The target was a DUF306 domain-containing protein from Flavobacteriaceae.

Target sequence: MKNLPLLFCAFLLFVSCSQENETENPVVNLQIDAREFETLSGIWNLEKVETLNSGNTSTPPSSVTIDFSLEDDSEISYVLNGNSTCNQYGGQLLSLKENSISFEQLYSTDMSCSDELNAFEGEYFSALFDTEEYKIEEGRLRLYSENKVLTFFR

Starting minibinder sequence: MKKYYEFEDDNGSKLRIEQNGNFITVRFKSLEELRQQKALVKKVKKAAEEEGDKKLVKQLKMILKLLEQFEEKLEEKQ

Here is the predicted structure of the unmutated complex.
């Protein structure tokens, strides 16, 4: 038992937390190229989600954004934040080098909206979470997962 | 594989965090609940700092930032 007096009525999982987080062994801060981050940095607005195997596209029914920034808190972090229709989300980059990008952990609020907004949000997060490559061309950012492409403009 | 974490203070306020792989969500139904959850996250983060649990501190710090950003967004719509 730990000294967490505020957590008292239920004795939940805090004491057991995170042991499986041994982690990743991120190949270090060397996984993020600072010059590539400068080109990625800033606010991007989602234009569409494309599904490669069908050719279908979906456009966001409301503003969806991704904002890449550098946080210099107690240590330097390469982070993202944004809107996902009716929720806010954020996370940290794990890698960014050449045309490769990946995220360490994504966090989101989970408020419910209309079925249409919720469905688009789910499609967006699924594509975002599975992203493994990126390209910036002609003022557009594209994030690629195996079957989906997210296209942003600024 | 989903994991659930629940925090409760002496006033009965609850914060429930759901983790599904690398995706963590926090649910609330109103600005008042968000503010209660924000206060609770601060208390739990402080306790985690005193316990030396750096991984939990990192997670709670990100959750706190997210709640603060969403609170700001809701207040601007006011």
């Amino acid at each position: 038992m730990k000294n967490l007096p505020l957590l008292f009525c239920a004795f939940l999982l805090f004491v057991s937390c995170s042991q499986e987080n041994e982690t990743e062994n991120p190949v270090v801060n060397l996984q993020i190229d600072a010059r590539e981050f400068e080109t990625l940095s800033g606010i991007w607005n989602l234009e569409k989600v494309e599904t490669l195997n069908s050719g279908n596209t979906s456009t966001p029914p409301s503003s969806v954004t991704i904002d890449f920034s550098l946080e210099d808190d107690s240590e330097i972090s390469y982070v993202l934040n944004g809107n996902s229709t009716c929720n806010q989300y954020g996370g940290q980059l794990l890698s960014l080098k050449e045309n490769s990008i990946s995220f360490e952990q994504l966090y989101s609020t989970d408020m419910s909206c209309s079925d249409e907004l919720n469905a688009f949000e789910g499609e967006y997060f699924s594509a975002l979470f599975d992203t493994e490559e990126y390209k910036i061309e002609e003022g557009r950012l594209r994030l690629y997962s195996e079957n989906k492409v997210l296209t942003f403009f600024r | 594989m989903k994991k659930y974490y629940e925090f409760e203070d002496d006033n009965g306020s609850k914060l429930r965090i759901e983790q599904n792989g690398n995706f963590i969500t926090v649910r609330f139904k109103s600005l008042e609940e968000l503010r209660q959850q924000k206060a609770l996250v601060k208390k739990v983060k402080k306790a985690a700092e005193e316990e030396g649990d750096k991984k939990l501190v990192k997670q709670l710090k990100m959750i706190l930032k997210l709640l603060e950003q969403f609170e700001e967004k809701l207040e601007e719509k006011q």

All structures described here, and all gains, losses and ties in binding, were computed rather than measured.

The takeaway for E6M was that predicted binding deteriorated. E6, on the binder's first strand, had made no steady contact with the target, yet with methionine there the binder could not be placed reliably. The contacts did not explain the loss.

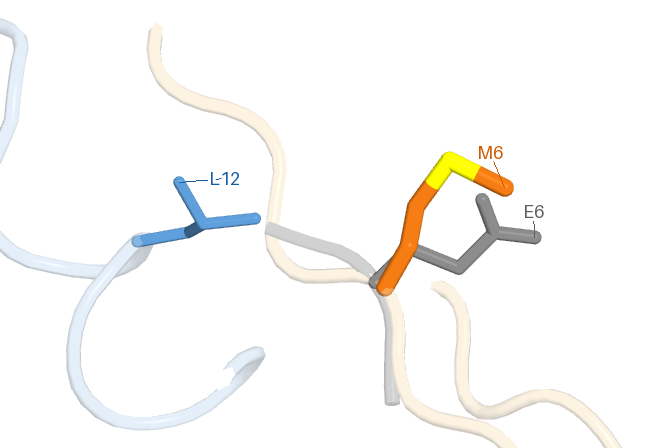
E6M is shown with target L12, with the old side chain in gray, the new one in orange and the target in blue. Throughout, dashed lines are the polar contacts of just the one model drawn; some don't hold up in repeat predictions, and the text doesn't count them.

When introduced into the starting binder, E51L had essentially no effect on predicted binding. The glutamate, on the first helix, had only grazed target L4, whereas leucine rested against target F8. The pose shifted and added contacts, including binder F7 with target F11, but these brought no net benefit and the starting design was retained.

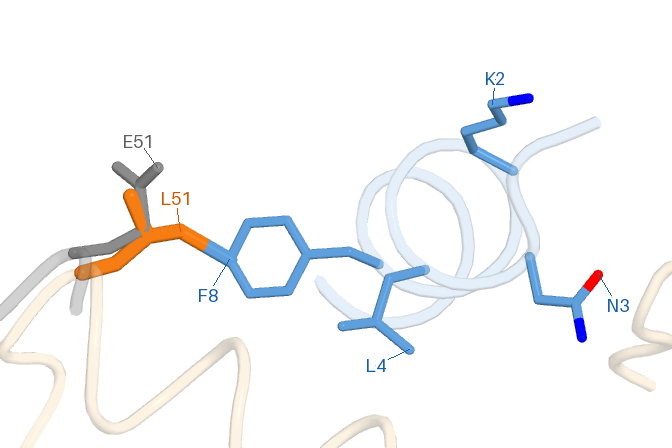
E51L is shown with target K2, N3, L4 and F8.

The next variant was F23A. Relative to the starting design, predicted affinity was lowered. F23, on the binder's third strand, had lain against target L106, S108 and F125, and the alanine variant had no dependable pose. A methyl group was probably too small to cover this largely hydrophobic patch.

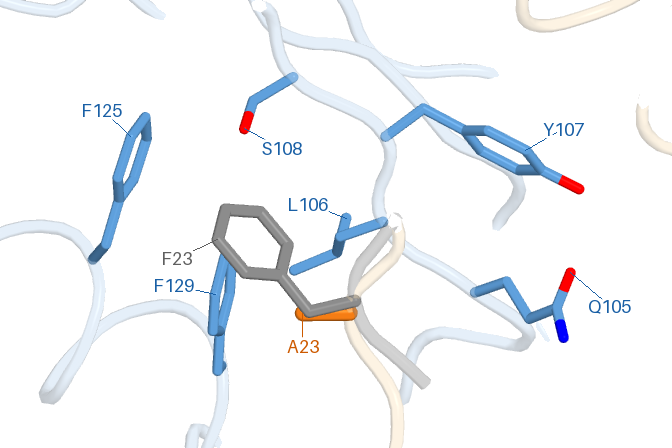
F23A is shown with target residues including L106, S108, F125 and F129.

For Q69N+F70Q, the result was that predicted binding improved greatly. On the binder's second helix, position 69 traded a hydrogen bond to target N81 for packing against Q88. Binder F70 had leaned on target N87, Q88, T109 and M111; glutamine stayed against Q88 and T109 while hydrogen bonding to T109 and the backbone of C86 and Q88. The pose shifted, and binder Q59 gained a hydrogen bond to target Y107. The amide at 70 plausibly satisfied polar groups that a phenyl ring could only cover, although neither substitution was tested alone. Both were carried forward.

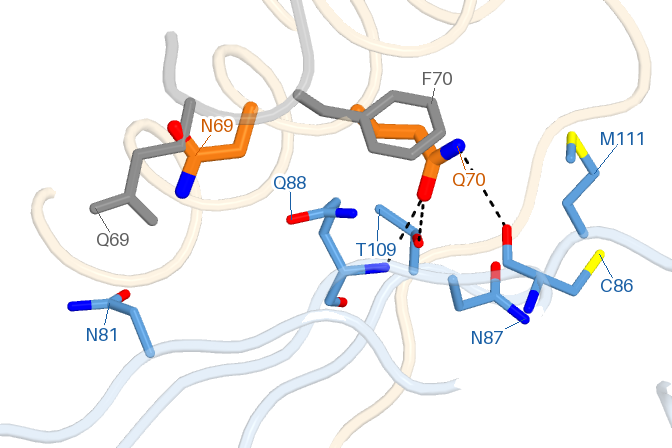
Q69N+F70Q is shown with target N81, C86, N87, Q88, T109 and M111.

When added to this new design, K3R+R27Q left modelled binding about the same. Binder position 3, in a loop, had no lasting contact in either form. Binder R27 had made a salt bridge with target D110, and glutamine replaced it with a hydrogen bond while preserving the packing, which suggested that a neutral partner could serve. The pair was not kept.

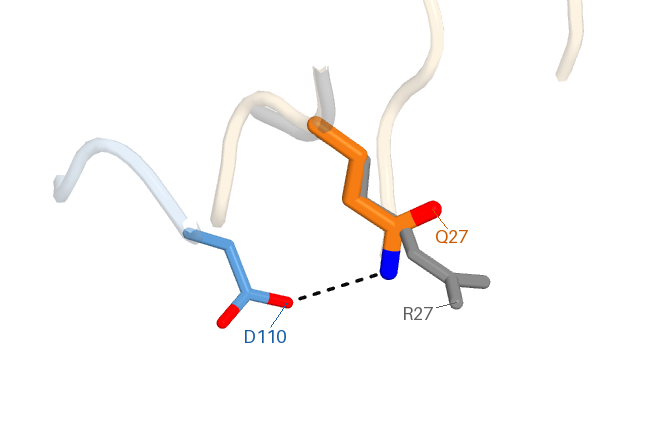
R27Q is shown with target D110.

Then came L66D. Relative to the best design so far, predicted affinity fell sharply. Binder L66 had sat against target Y107 and S108, and with aspartate no reliable complex emerged. The likely cost was placing a charge, which prefers water, where a hydrocarbon side chain had joined the two surfaces.

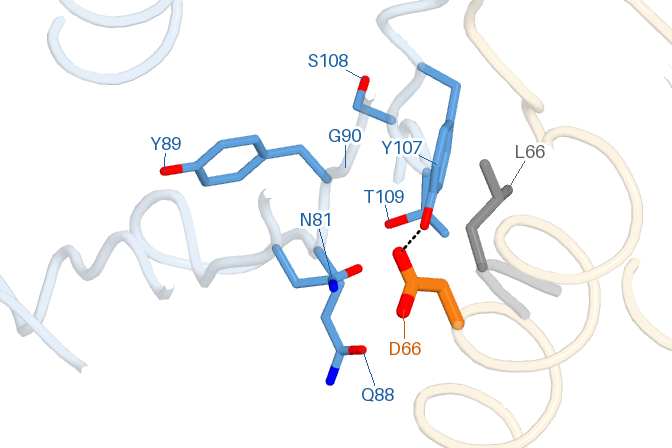
L66D is shown with target residues including Q88, Y89, Y107 and S108.

The takeaway for E51M was that computed binding held steady. Neither side chain engaged the target consistently, and the loss of a contact between binder L56 and target F11 appeared to matter little. The binder kept E51.

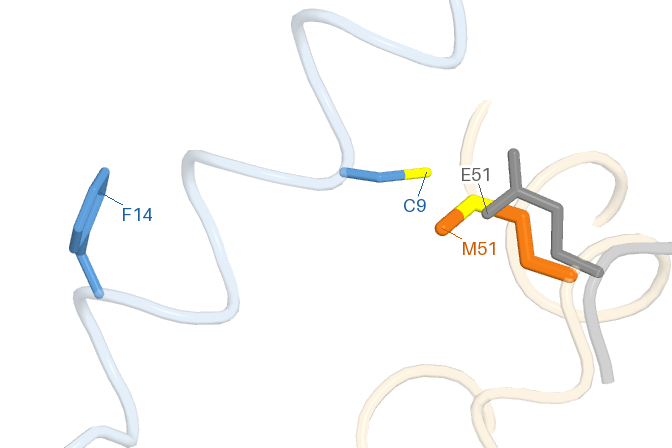
E51M is shown with target C9 and F14.

When introduced together, L66Y+Q70I severely impaired predicted binding. The original residues had supplied packing against target Y107 and S108 and hydrogen bonds to target C86, Q88 and T109; the variant could not be positioned with confidence. Tyrosine may have been too bulky, and an isoleucine side chain cannot hydrogen bond, but their effects could not be separated.

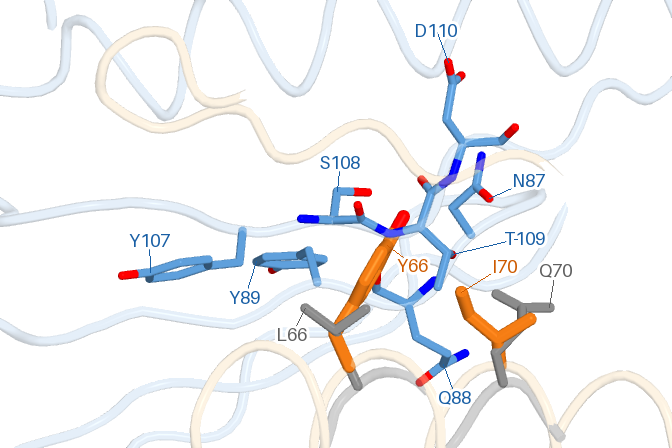
L66Y+Q70I is laid onto the earlier design's pose, with target residues including Q88, Y107, S108 and T109.

Another variant carried Q70W. Compared with the best design so far, expected affinity was much lower. Tryptophan lay against target Q88, T109 and M111 and still hydrogen bonded to T109, but the bonds to the backbone of C86 and Q88 were gone. The pose also moved, breaking the links from binder K58 to target E75 and from binder Q59 to target Y107. This site seemed to value a well-placed amide above a large aromatic surface.

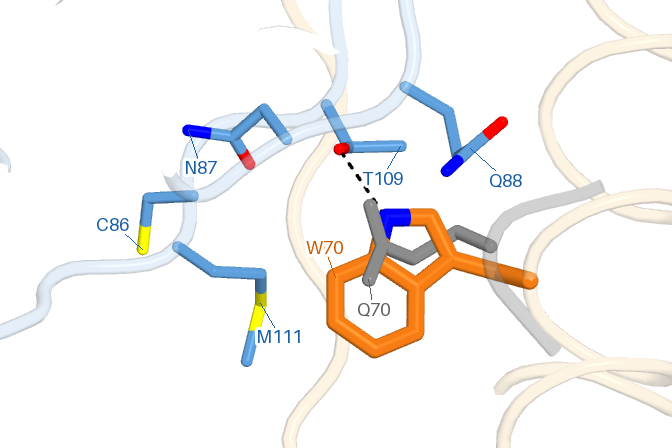
Q70W is shown with target C86, N87, Q88, T109 and M111.

For L74Y, the finding was that predicted binding weakened. Both side chains reached from the binder's second helix to target M111, but the variant lost the hydrogen bond between binder Q59 and target Y107. The larger ring may have disturbed the seating of the helix, and leucine stayed.

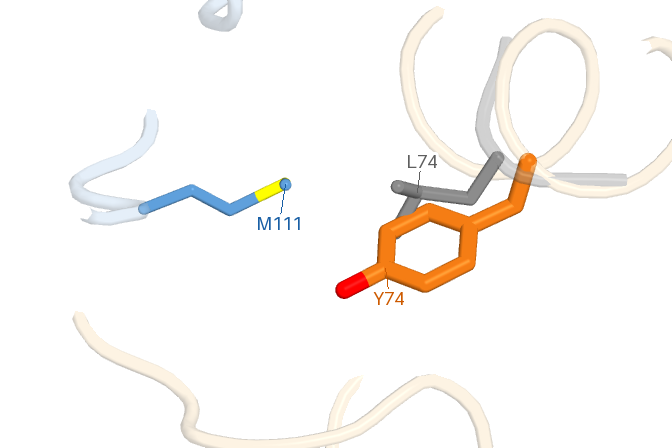
L74Y is shown with target M111.

When placed in the binder, I17R+I63V greatly impaired modelled binding. I17, on the second strand, had no stable target contact, and arginine merely brushed target F14. Valine at 63 still touched target Y107, although the hydrogen bond from binder Q59 to that tyrosine disappeared. These small changes hardly explained so large a loss; one possibility was that arginine unsettled the binder's own fold.

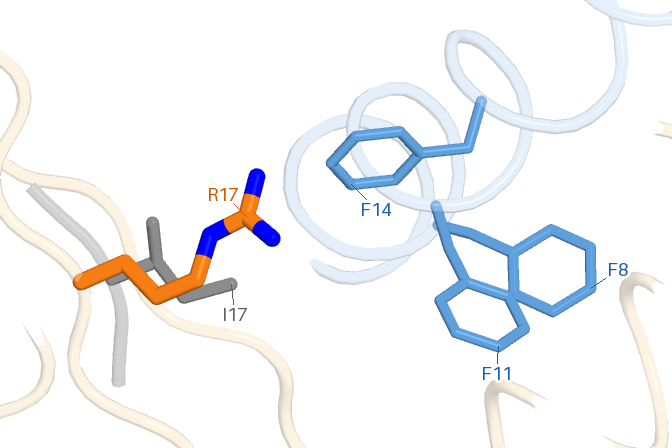
I17R is shown with target F8, F11 and F14.

The following variant was E51K. Relative to the best design so far, predicted affinity was neither raised nor lowered. Neither residue held a contact with the target, so even reversing the charge, like the earlier hydrophobic replacements, seemed immaterial here. It was not adopted.

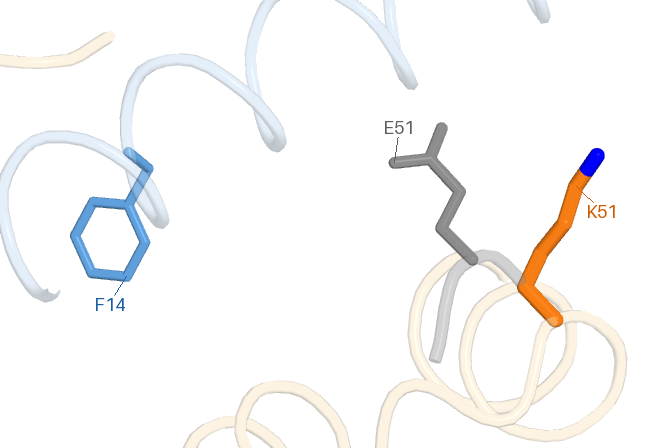
E51K is shown with target F14.

The takeaway for K58Q+K73P was that predicted binding held roughly level. Binder position 58 exchanged a salt bridge with target E75 for packing against Q92, while proline at 73 gave up hydrogen bonds to target N83 and the T85 backbone. In the shifted pose, binder K54 took over the bridge to target E75, perhaps offsetting the losses. Neither substitution was retained.

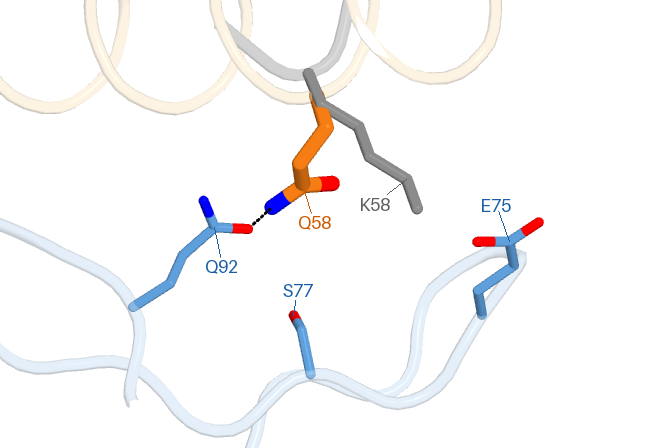
K58Q is shown with target E75, S77 and Q92.

When introduced into the binder's second helix, Q59D improved predicted binding. Like glutamine, aspartate both touched and hydrogen bonded to target Y107, but a carboxylate can be a stronger acceptor for a tyrosine hydroxyl. The pose also shifted: binder K58 switched from target E75 to E104 and binder L66 reached target Q88, while binder L56 and I63 eased away from target F11 and Y107, respectively. Either the bond or the reseating could have supplied the gain. Q59D was carried forward alongside Q69N+F70Q.

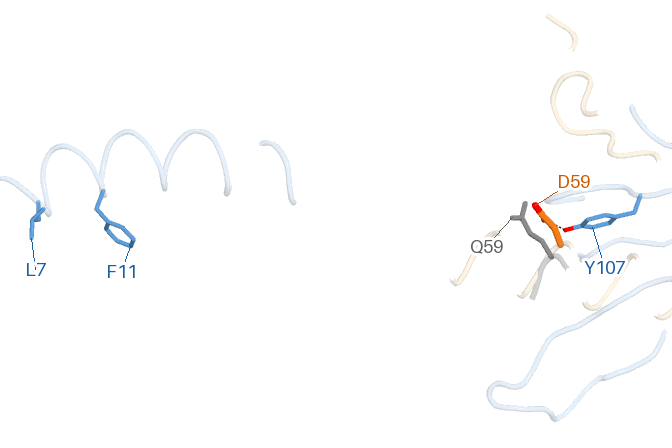
Q59D is shown with target L7, F11 and Y107.

Next came F23W+I63V. Against the best design so far, computed affinity was about unchanged. Tryptophan preserved the contacts with target L106, Y107, S108 and F125 and extended to F129, while either residue at binder position 63 only skimmed target Y107. The pair was not kept, but its tolerance hinted that I17R had been the more damaging part of I17R+I63V.

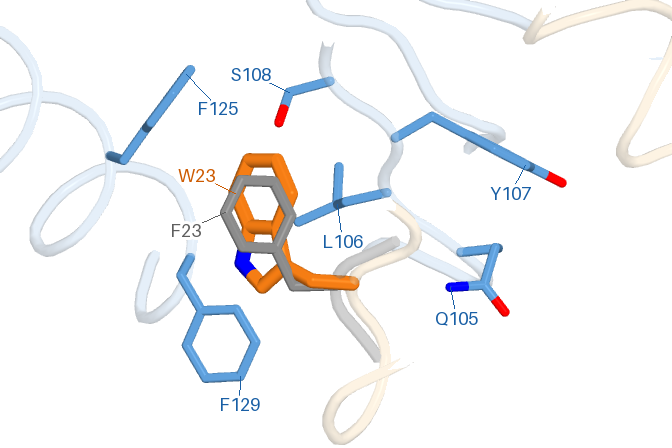
F23W is shown with target residues including L106, Y107, F125 and F129.

For V26N+Q70R, the result was that predicted binding deteriorated steeply. The backbone of binder V26 had paired with that of target S108 and D110, and binder Q70 had bonded to target C86, Q88 and T109; the variant yielded no trustworthy pose. Asparagine favors strands less than valine does, and arginine may have been too long for the glutamine site, so either could have been responsible.

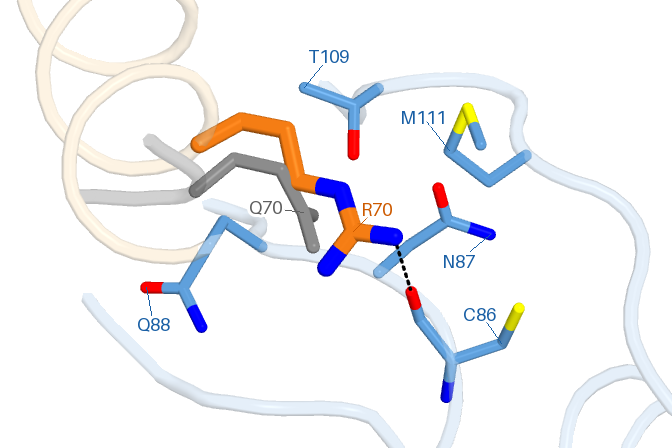
Q70R is shown with target C86, N87, Q88, T109 and M111.

When introduced into the loop before the binder's third strand, N22G improved predicted binding. Glycine kept the backbone hydrogen bond to target Q105 but lost asparagine's backbone pairing with target L106 and its contact with F129. Elsewhere, binder Q70 gained contact with target M111, binder F23 left target S108, and binder K73 lost its hydrogen bonds. The contacts did not explain the gain, though glycine may have relieved strain in the turn. The substitution was kept.

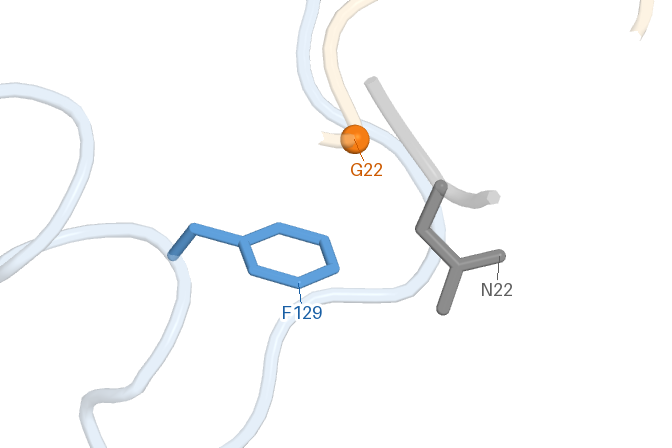
N22G is shown with target F129, with the old binder laid onto the new pose.

The best design overall combined N22G+Q59D+Q69N+F70Q. It was predicted to bind far better than the start, with a confidently modelled interface.

Final sequence: MKKYYEFEDDNGSKLRIEQNGGFITVRFKSLEELRQQKALVKKVKKAAEEEGDKKLVKDLKMILKLLENQEEKLEEKQ

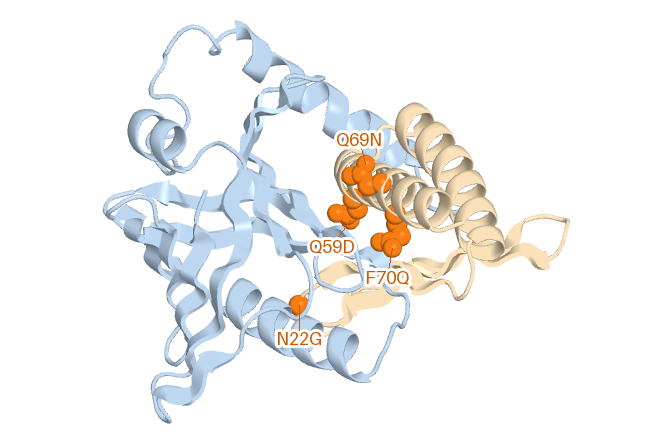
The whole final complex is shown with the target in pale blue, the binder in pale orange and the side chains that differ from the start as orange spheres.

The predictions favored a binder that paired a strand with the target's L106 to D110 segment, through the backbone of binder I24, V26 and F28. Along that strand they favored glycine in the preceding loop at 22 and an aromatic residue at 23 to cover target L106 and F125. Arginine or glutamine at binder position 27 appeared to suit target D110.

On the binder's second helix, the predictions favored aspartate at 59 to bond with target Y107, hydrophobic M62 and L66 against the same tyrosine, and leucine over tyrosine at 74 beside target M111. Glutamine at 70, introduced with asparagine at 69, supplied hydrogen bonds to target T109 and the backbone of C86 and Q88. Binder K58, K61 and K65 formed salt bridges with target E104, D73 and E71, although K58 seemed replaceable, and position 51 accepted every residue tried. The predictions argued against shrinking F23 to alanine, putting aspartate at 66 or methionine at 6, and probably arginine at 17. Every variant that replaced Q70, alone or in a pair, was predicted to bind far worse.